Side-chain changes in a minibinder against a clostridial GCN5-related N-acetyltransferase

The site on this GCN5-related N-acetyltransferase from Clostridia posed the problem of binding a largely polar surface. Its amide and charged side chains could be satisfied by water, and its nonpolar area came mainly from scattered leucine, proline and phenylalanine residues. A binder had to cover that area while compensating the polar groups it desolvated.

Target sequence: MIIRKANIDDIERINGIYNQAVLNTTATIDTEPRPLEYHKKWFEAHNDRYAVFVAIEDDIVVGWASLSIWSEKCGYRAVAEDSIYVDESYKGRGIGDKLIKKIIEHAKENEFHTIIARISEGNDVSIHLHEKYGFKIVGTLKELGYKFNRYLDIHILQLIL

Starting binder, 63 residues: QERGYTDRQARFQRSLLRAAARSPDPANAGRLAIAYTRQFLGDAFDEFRAENRELVERLEALQ

Predicted structure:
Amino acid sequence: MIIRKANIDDIERINGIYNQAVLNTTATIDTEPRPLEYHKKWFEAHNDRYAVFVAIEDDIVVGWASLSIWSEKCGYRAVAEDSIYVDESYKGRGIGDKLIKKIIEHAKENEFHTIIARISEGNDVSIHLHEKYGFKIVGTLKELGYKFNRYLDIHILQLIL
Amino acid sequence: QERGYTDRQARFQRSLLRAAARSPDPANAGRLAIAYTRQFLGDAFDEFRAENRELVERLEALQ
Repeated sequence: MIIRKANIDDIERINGIYNQAVLNTTATIDTEPRPLEYHKKWFEAHNDRYAVFVAIEDDIVVGWASLSIWSEKCGYRAVAEDSIYVDESYKGRGIGDKLIKKIIEHAKENEFHTIIARISEGNDVSIHLHEKYGFKIVGTLKELGYKFNRYLDIHILQLIL
Repeated sequence: QERGYTDRQARFQRSLLRAAARSPDPANAGRLAIAYTRQFLGDAFDEFRAENRELVERLEALQ
């Protein structure tokens, strides 16, 4: 298995993996699948510093992770928000572990000071994964999200590098 | 060979439809997944539907 920076040819799979999570999980609060053009524009907002990584197994993108801008205010330039998604059929193979390790390594190398994650209630795998690599829950926004006909708490996790 | 989608595209679209079937709200997830697949494949959607009739009809039946 290989971890590498994403390129435009990976966006079809990134979109597909994300939309699995939209339809079947609370890993995202999005409630409708995003069209491919959404992720093409999303990818254009990333660069070498706010990077996107893909996990490749058998020449197939099976997971991805990103560091995105937290806020355009210059005082937040050392902050990024991470996102990590794994193809449903490839879960349980340590792909998330490899992706979060790569994200943290990249963040240190690119002068980020902190990484923030927003993780909805019920996504215990993601909470555990982030805590395993040093993130701490710093707050919980009660009933912030609405999905599957219920309100969901959103945990804010933080890693200070 | 003459399809408007590749085998990989079909595999991944079937995976999306199956994820919708396993959703906590499969009726709504199915409707959204079919709408997405129609948009993604465009003119090729009717061919995809015909080749994956059982899966697509199962999700449609939840409506």

All structures and effects on binding described here were computational predictions, not measurements. Residues belong to the binder unless marked as the target's.

In the starting model, binder helix 1 ran along the target helix spanning E12 to N24, the following loop reached target F148, and helix 2 lay against the target loop around P33. Each variant was made from, and compared with, the best design so far, called the reference.

(1) S23M with D25W was predicted to diminish binding greatly and was discarded. In the loop, S23 had hydrogen-bonded to the backbone of target L23, while D25 only grazed target F148. The variant could not be placed reliably on the target. Loss of the serine hydroxyl or added bulk at either position may have been responsible.

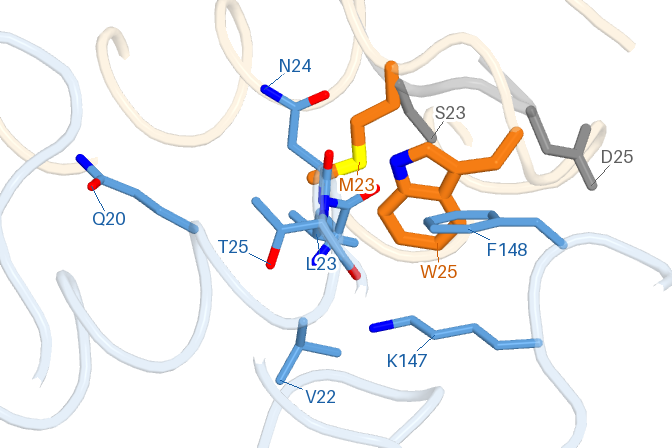
S23M and D25W overlaid on the reference pose near target L23, N24 and F148, with old side chains gray, new ones orange and target residues blue. Each close-up shows one of several predicted models, with close polar atoms joined by dashes; some don't hold up in repeat predictions, and the text doesn't count them.

(2) R11E with R18E was predicted to be harmless but no better, so the reference stood. In helix 1, position 11 lost its hydrogen bond to target Y90, and position 18 made no lasting contact in either form. Q9 also lost its hydrogen bond to target E12, while L32 gained packing against target L23. Neither arginine appeared essential.

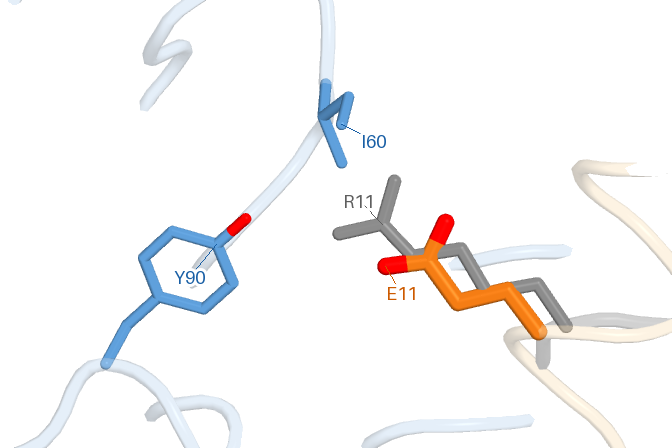
R11E with target I60 and Y90.

(3) F12M with Q13L was predicted to boost binding and became the reference. F12 in helix 1 had rested on target R13 and I60, whereas M12 lay over target G16. A flexible methionine may suit the space that glycine leaves on a helix surface, although Q13L, off the interface, could also have contributed. The gain came despite lost hydrogen bonds from R8 to the target D59 backbone and from R11 to target Y90.

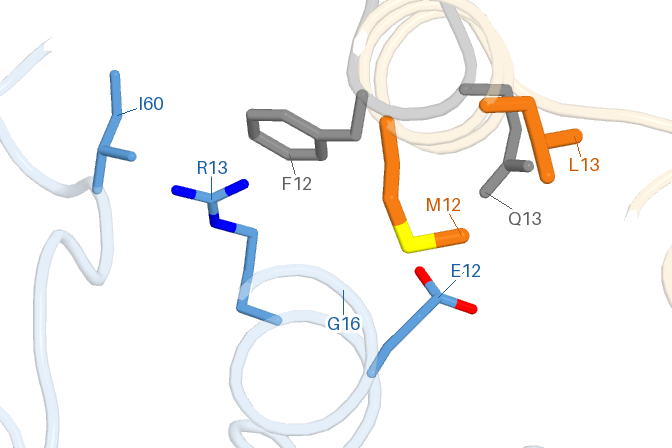
F12M and Q13L with target E12, R13, G16 and I60.

(4) E2P, R18E and Q39R together were predicted to be helpful and were carried forward. Q39 in helix 2 had scarcely reached target P35, but the longer arginine packed against it. Positions 2 and 18 made no lasting contact, and Y36 lost its packing on target R34. Covering the proline ring was a plausible source of the gain, though Q39R was never tested alone.

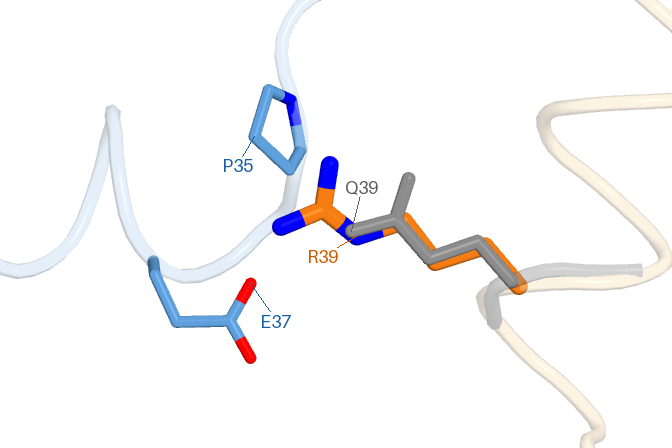
Q39R with target P35 and E37.

(5) Q9Y with R11F was predicted to be very harmful and was dropped. Y9 still lay against target E12 but lacked the glutamine's hydrogen bond. F11 gained contact with target R13, as did L32 with target L23. However, S15 lost its hydrogen bond to target Q20, and A33 and R39 came away from target L23 and P35, respectively. The new rings may have shifted the binder.

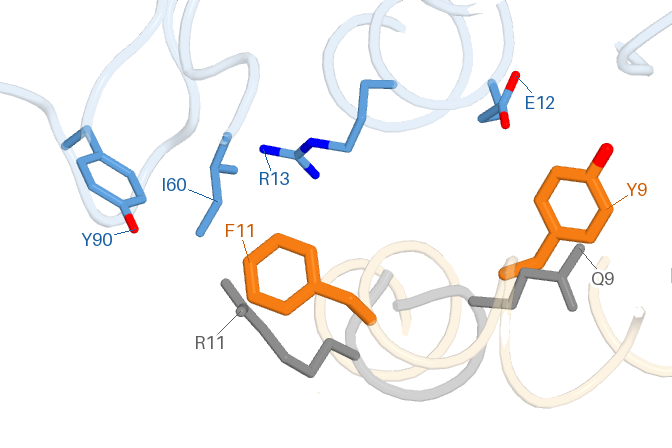
Q9Y and R11F with target E12, R13, I60 and Y90.

(6) R8S with L17F was predicted to boost binding, giving a new reference. R8 had only brushed target D59, and neither S8 nor either residue at position 17 held a target contact. L32 gained packing on target L23, while A33 lost it and M12 left target E12. These contacts did not clearly explain the benefit of the helix 1 changes.

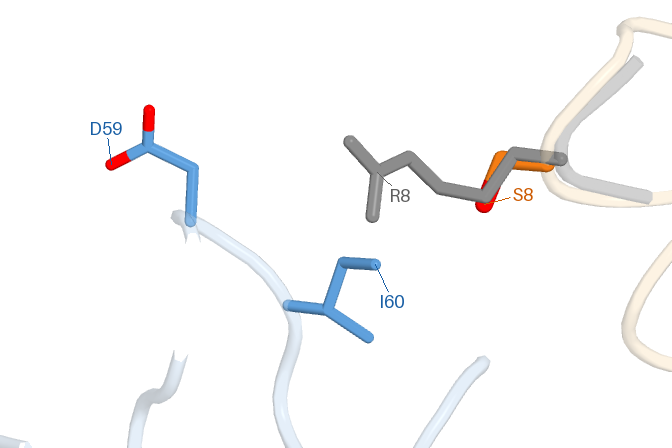
R8S with target D59 and I60.

(7) Y36L with R39N was predicted to diminish binding sharply and was rejected. Leucine preserved packing on target P33 but could not replace the tyrosine's hydrogen bond to target N15. The short N39 no longer reached target P35, and L32 lost contact with target L23. Both changes plausibly loosened the hold of helix 2.

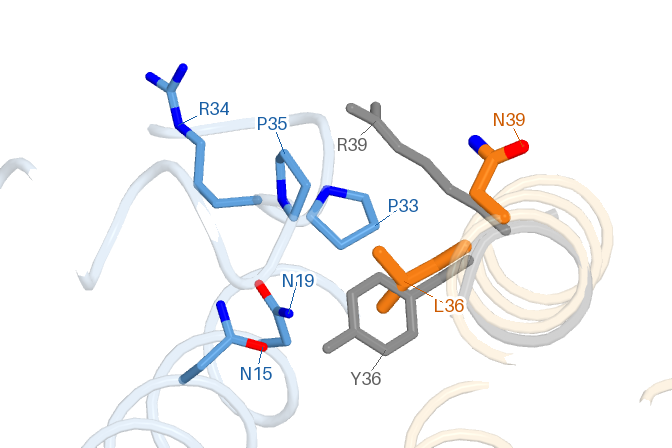
Y36L and R39N with target N15, P33 and P35.

(8) L16I with L32F was predicted to be very harmful and was not kept. L16 had packed on target N19, Q20 and L23, and L32 on target L23, E32 and P33. No dependable binding orientation emerged. Both replacements were hydrophobic, which suggested that side-chain shape mattered around target L23.

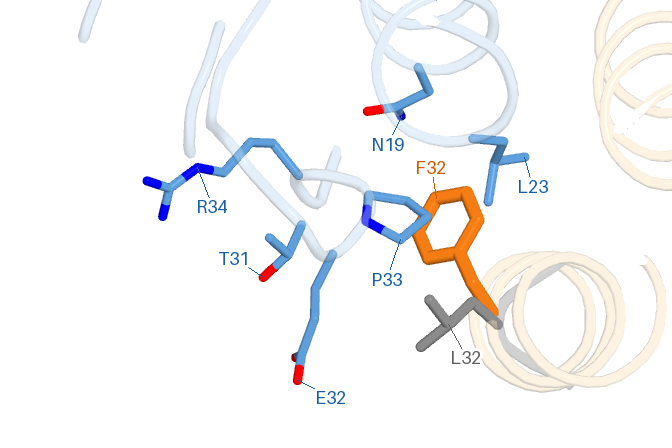
L32F overlaid on the reference pose near target L23, E32 and P33.

(9) L13V with A19S was predicted to diminish binding, leaving the reference in place. S19 in helix 1 kept alanine's packing on target Q20 and added hydrogen bonds to that residue's backbone and to target E88. Position 13 stayed off the interface, Y36 regained target R34, and L32 lost target L23. The new bonds may not have repaid desolvation of the hydroxyl, and both replacements favor helices less than the originals.

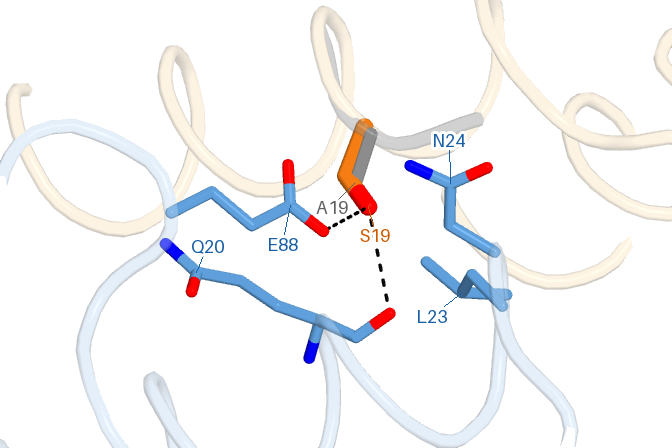
A19S with target Q20, L23, N24 and E88.

(10) L32W with R58E was predicted to be harmful and was set aside. Tryptophan retained packing on target E32 and P33 but not on target L23, while position 58 in helix 3 remained away from the interface. The indole probably fitted less well than leucine between the target's helix and loop.

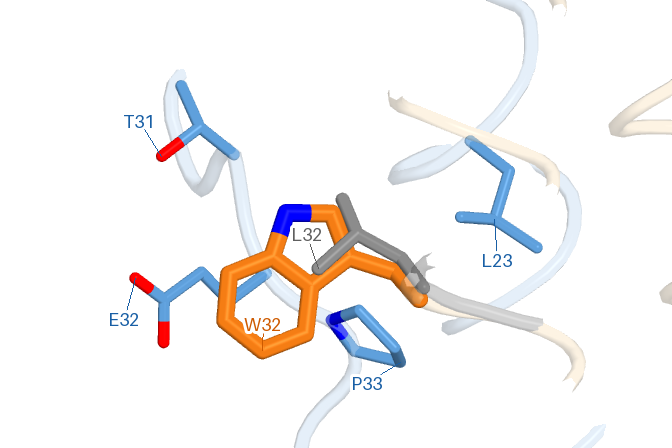
L32W with target L23, T31, E32 and P33.

(11) For S15R with N28R, the prediction was diminished binding, and neither was retained. R15 exchanged serine's hydrogen bond to target Q20 for a salt bridge to target D87, and position 28, previously free, bonded to the backbone of target T31. M12 regained target E12, but L16 left target Q20 and R11 approached the like-charged target R13. The new contacts apparently did not offset these disturbances.

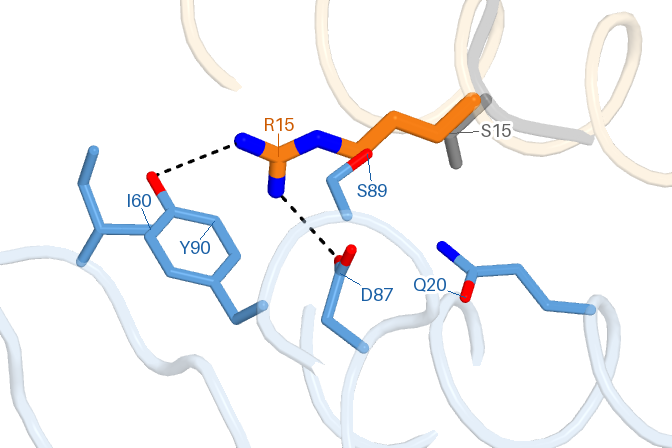
S15R with target Q20, D87 and Y90.

(12) The combination of Q9L, D25E and F40L was predicted to be harmful and was discarded. L9 touched target E12 without hydrogen bonding, and position 40 moved from target E12 to target L36. E25 packed on target F148, which D25 had only grazed. Weaker engagement of target E12 may have outweighed that added contact.

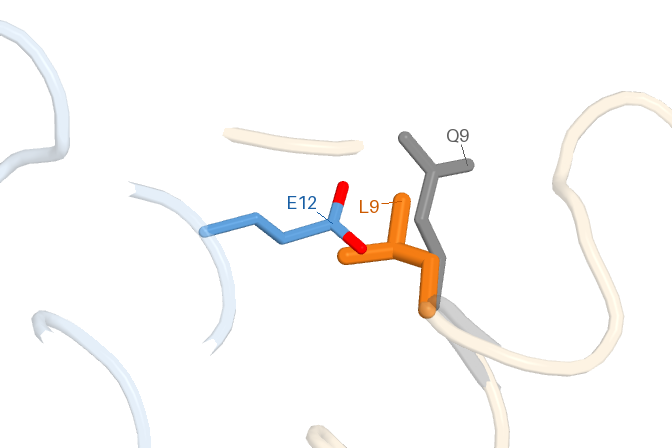
Q9L with target E12.

(13) A19S with L32W was predicted to diminish binding, and the reference was unchanged. S19 hydrogen-bonded to target E88 but gave up packing on target Q20. W32 again contacted target E32 and P33 while missing target L23. As in variants 9 and 10, poorer packing on the target helix was a possible cause.

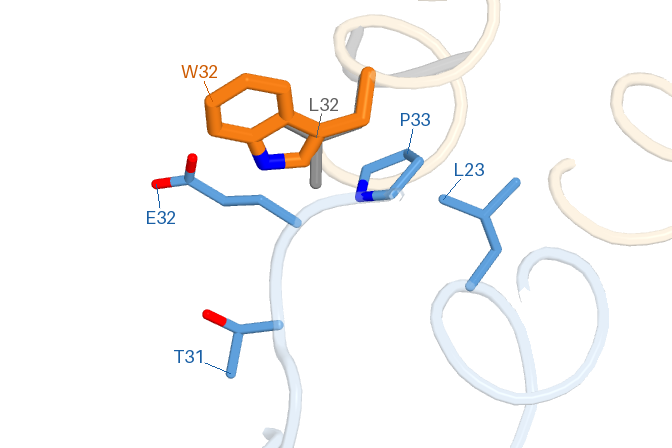
L32W with target L23, T31, E32 and P33.

(14) M12K with S23L was predicted to be severely harmful and was dropped. M12 had covered target G16, and S23 had hydrogen-bonded to the target L23 backbone and, through its own backbone, to target N24. The variant's placement was too uncertain to assign contacts. Lysine may have brought an unfavorable charge near target R13, and leucine, like methionine in variant 1, lacked the hydroxyl.

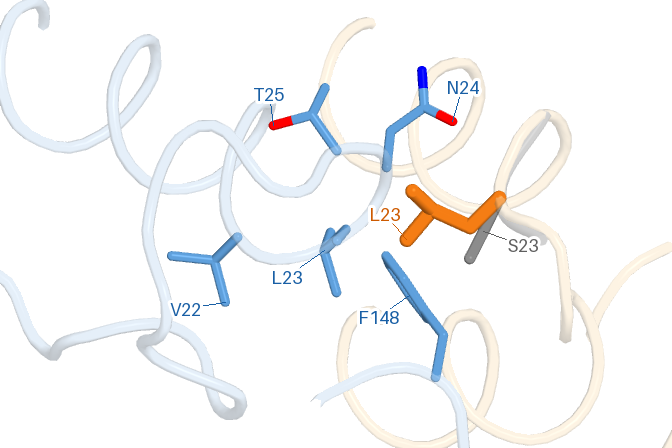
S23L overlaid on the reference pose near target L23, N24 and F148.

(15) M12R with L32W was predicted to diminish binding greatly and was rejected. The reference had M12 on target G16 and L32 on target L23, E32 and P33, but the variant gave no reliable complex. Because other L32W variants had suffered less, positive charge or bulk at position 12 probably added to the damage.

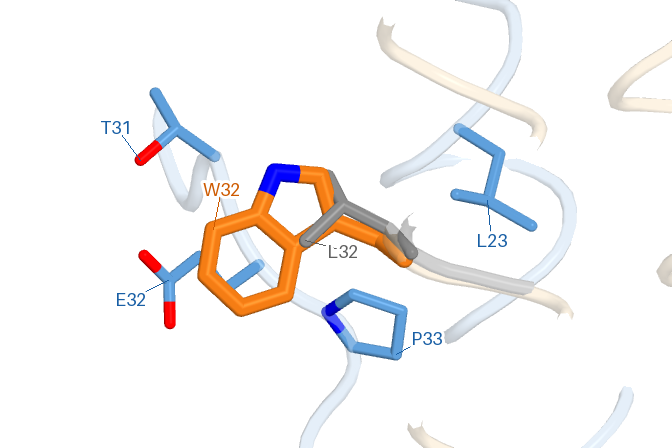
L32W overlaid on the reference pose near target L23, E32 and P33.

(16) R22N with F40G was predicted to be very harmful and was not kept. The salt bridge from R22 to target E88 disappeared, leaving N22 just grazing target N24, and glycine removed the packing of F40 on target E12. Q9 also lost target E12, and L16 lost target Q20. New hydrogen bonds from S8 to target E12 and from Y36 to the target R34 backbone evidently did not compensate. Glycine may also have destabilized helix 2.

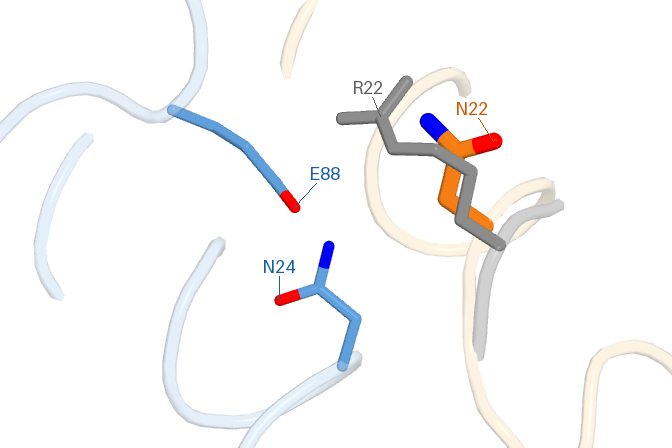
R22N with target N24 and E88.

(17) P24H with A29L was predicted to diminish binding sharply and was discarded. P24 in the loop had rested on target N24 and F148, and A29 in helix 2 on target L23. The model could not position the variant with confidence. Histidine may have relaxed a turn that proline constrained, or leucine may have crowded the interface.

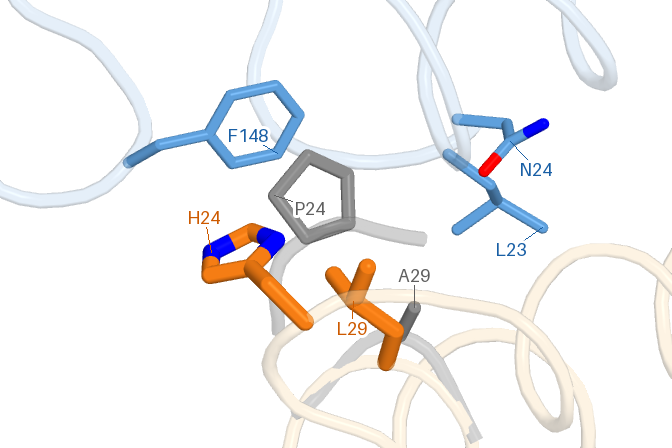
P24H and A29L with target L23, N24 and F148.

(18) P24F with A29W was predicted to be severely harmful, and the reference stood. The former packing on target L23, N24 and F148 again gave way to an uncertain placement. Together with variant 17, this suggested that at least one of these positions could not accept a larger residue.

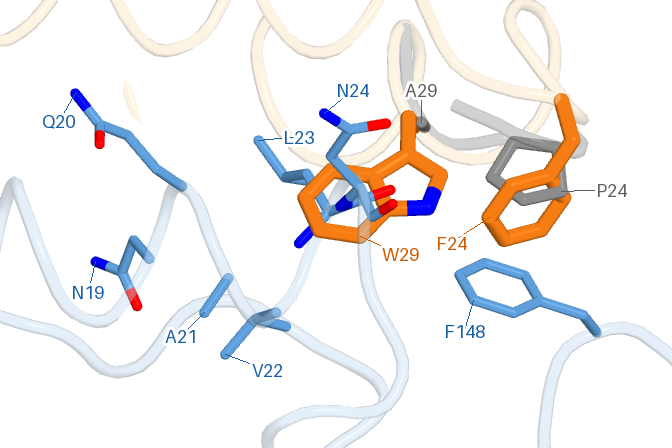
P24F and A29W overlaid on the reference pose near target L23, N24 and F148.

The best design was variant 6, which carried E2P, R8S, F12M, Q13L, L17F, R18E and Q39R. It was predicted to bind far better than the starting design, and its interface was modelled with confidence.

Final sequence: QPRGYTDSQARMLRSLFEAAARSPDPANAGRLAIAYTRRFLGDAFDEFRAENRELVERLEALQ

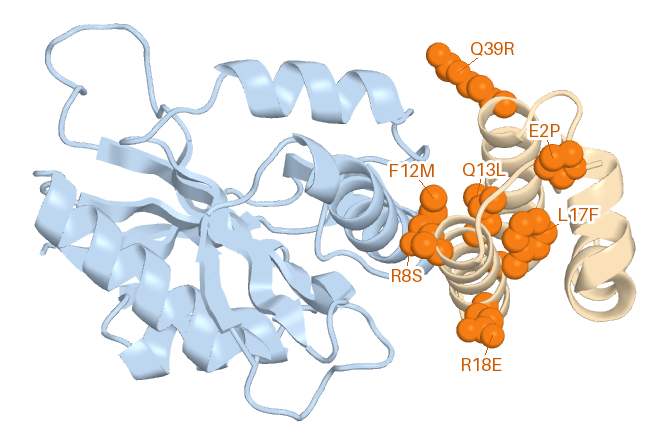
The final complex, with the target pale blue, the binder pale orange and side chains that differ from the start as orange spheres.

The predictions favored a binder that surrounded target L23 with closely fitting aliphatic side chains, namely L16, A29 and L32, with the small A19 against target Q20. In the loop they favored S23 for hydrogen bonding to the target backbone and P24 for packing on target N24 and F148. Around this center, the preferred polar partners were Q9 for target E12, S15 for target Q20, R22 for target E88 and Y36 for target N15. Uncharged M12 over target G16, the long R39 on target P35 and the aromatic F40 on target E12 completed the interface.

Because changes were made in groups, preferences at single positions remained inferences. On that basis, the predictions argued against added bulk at positions 23, 24, 29 and 32, positive charge at position 12, and removal of the established polar partners. They also disfavored extra hydrogen bonds or salt bridges gained at the expense of packing on target Q20 and L23.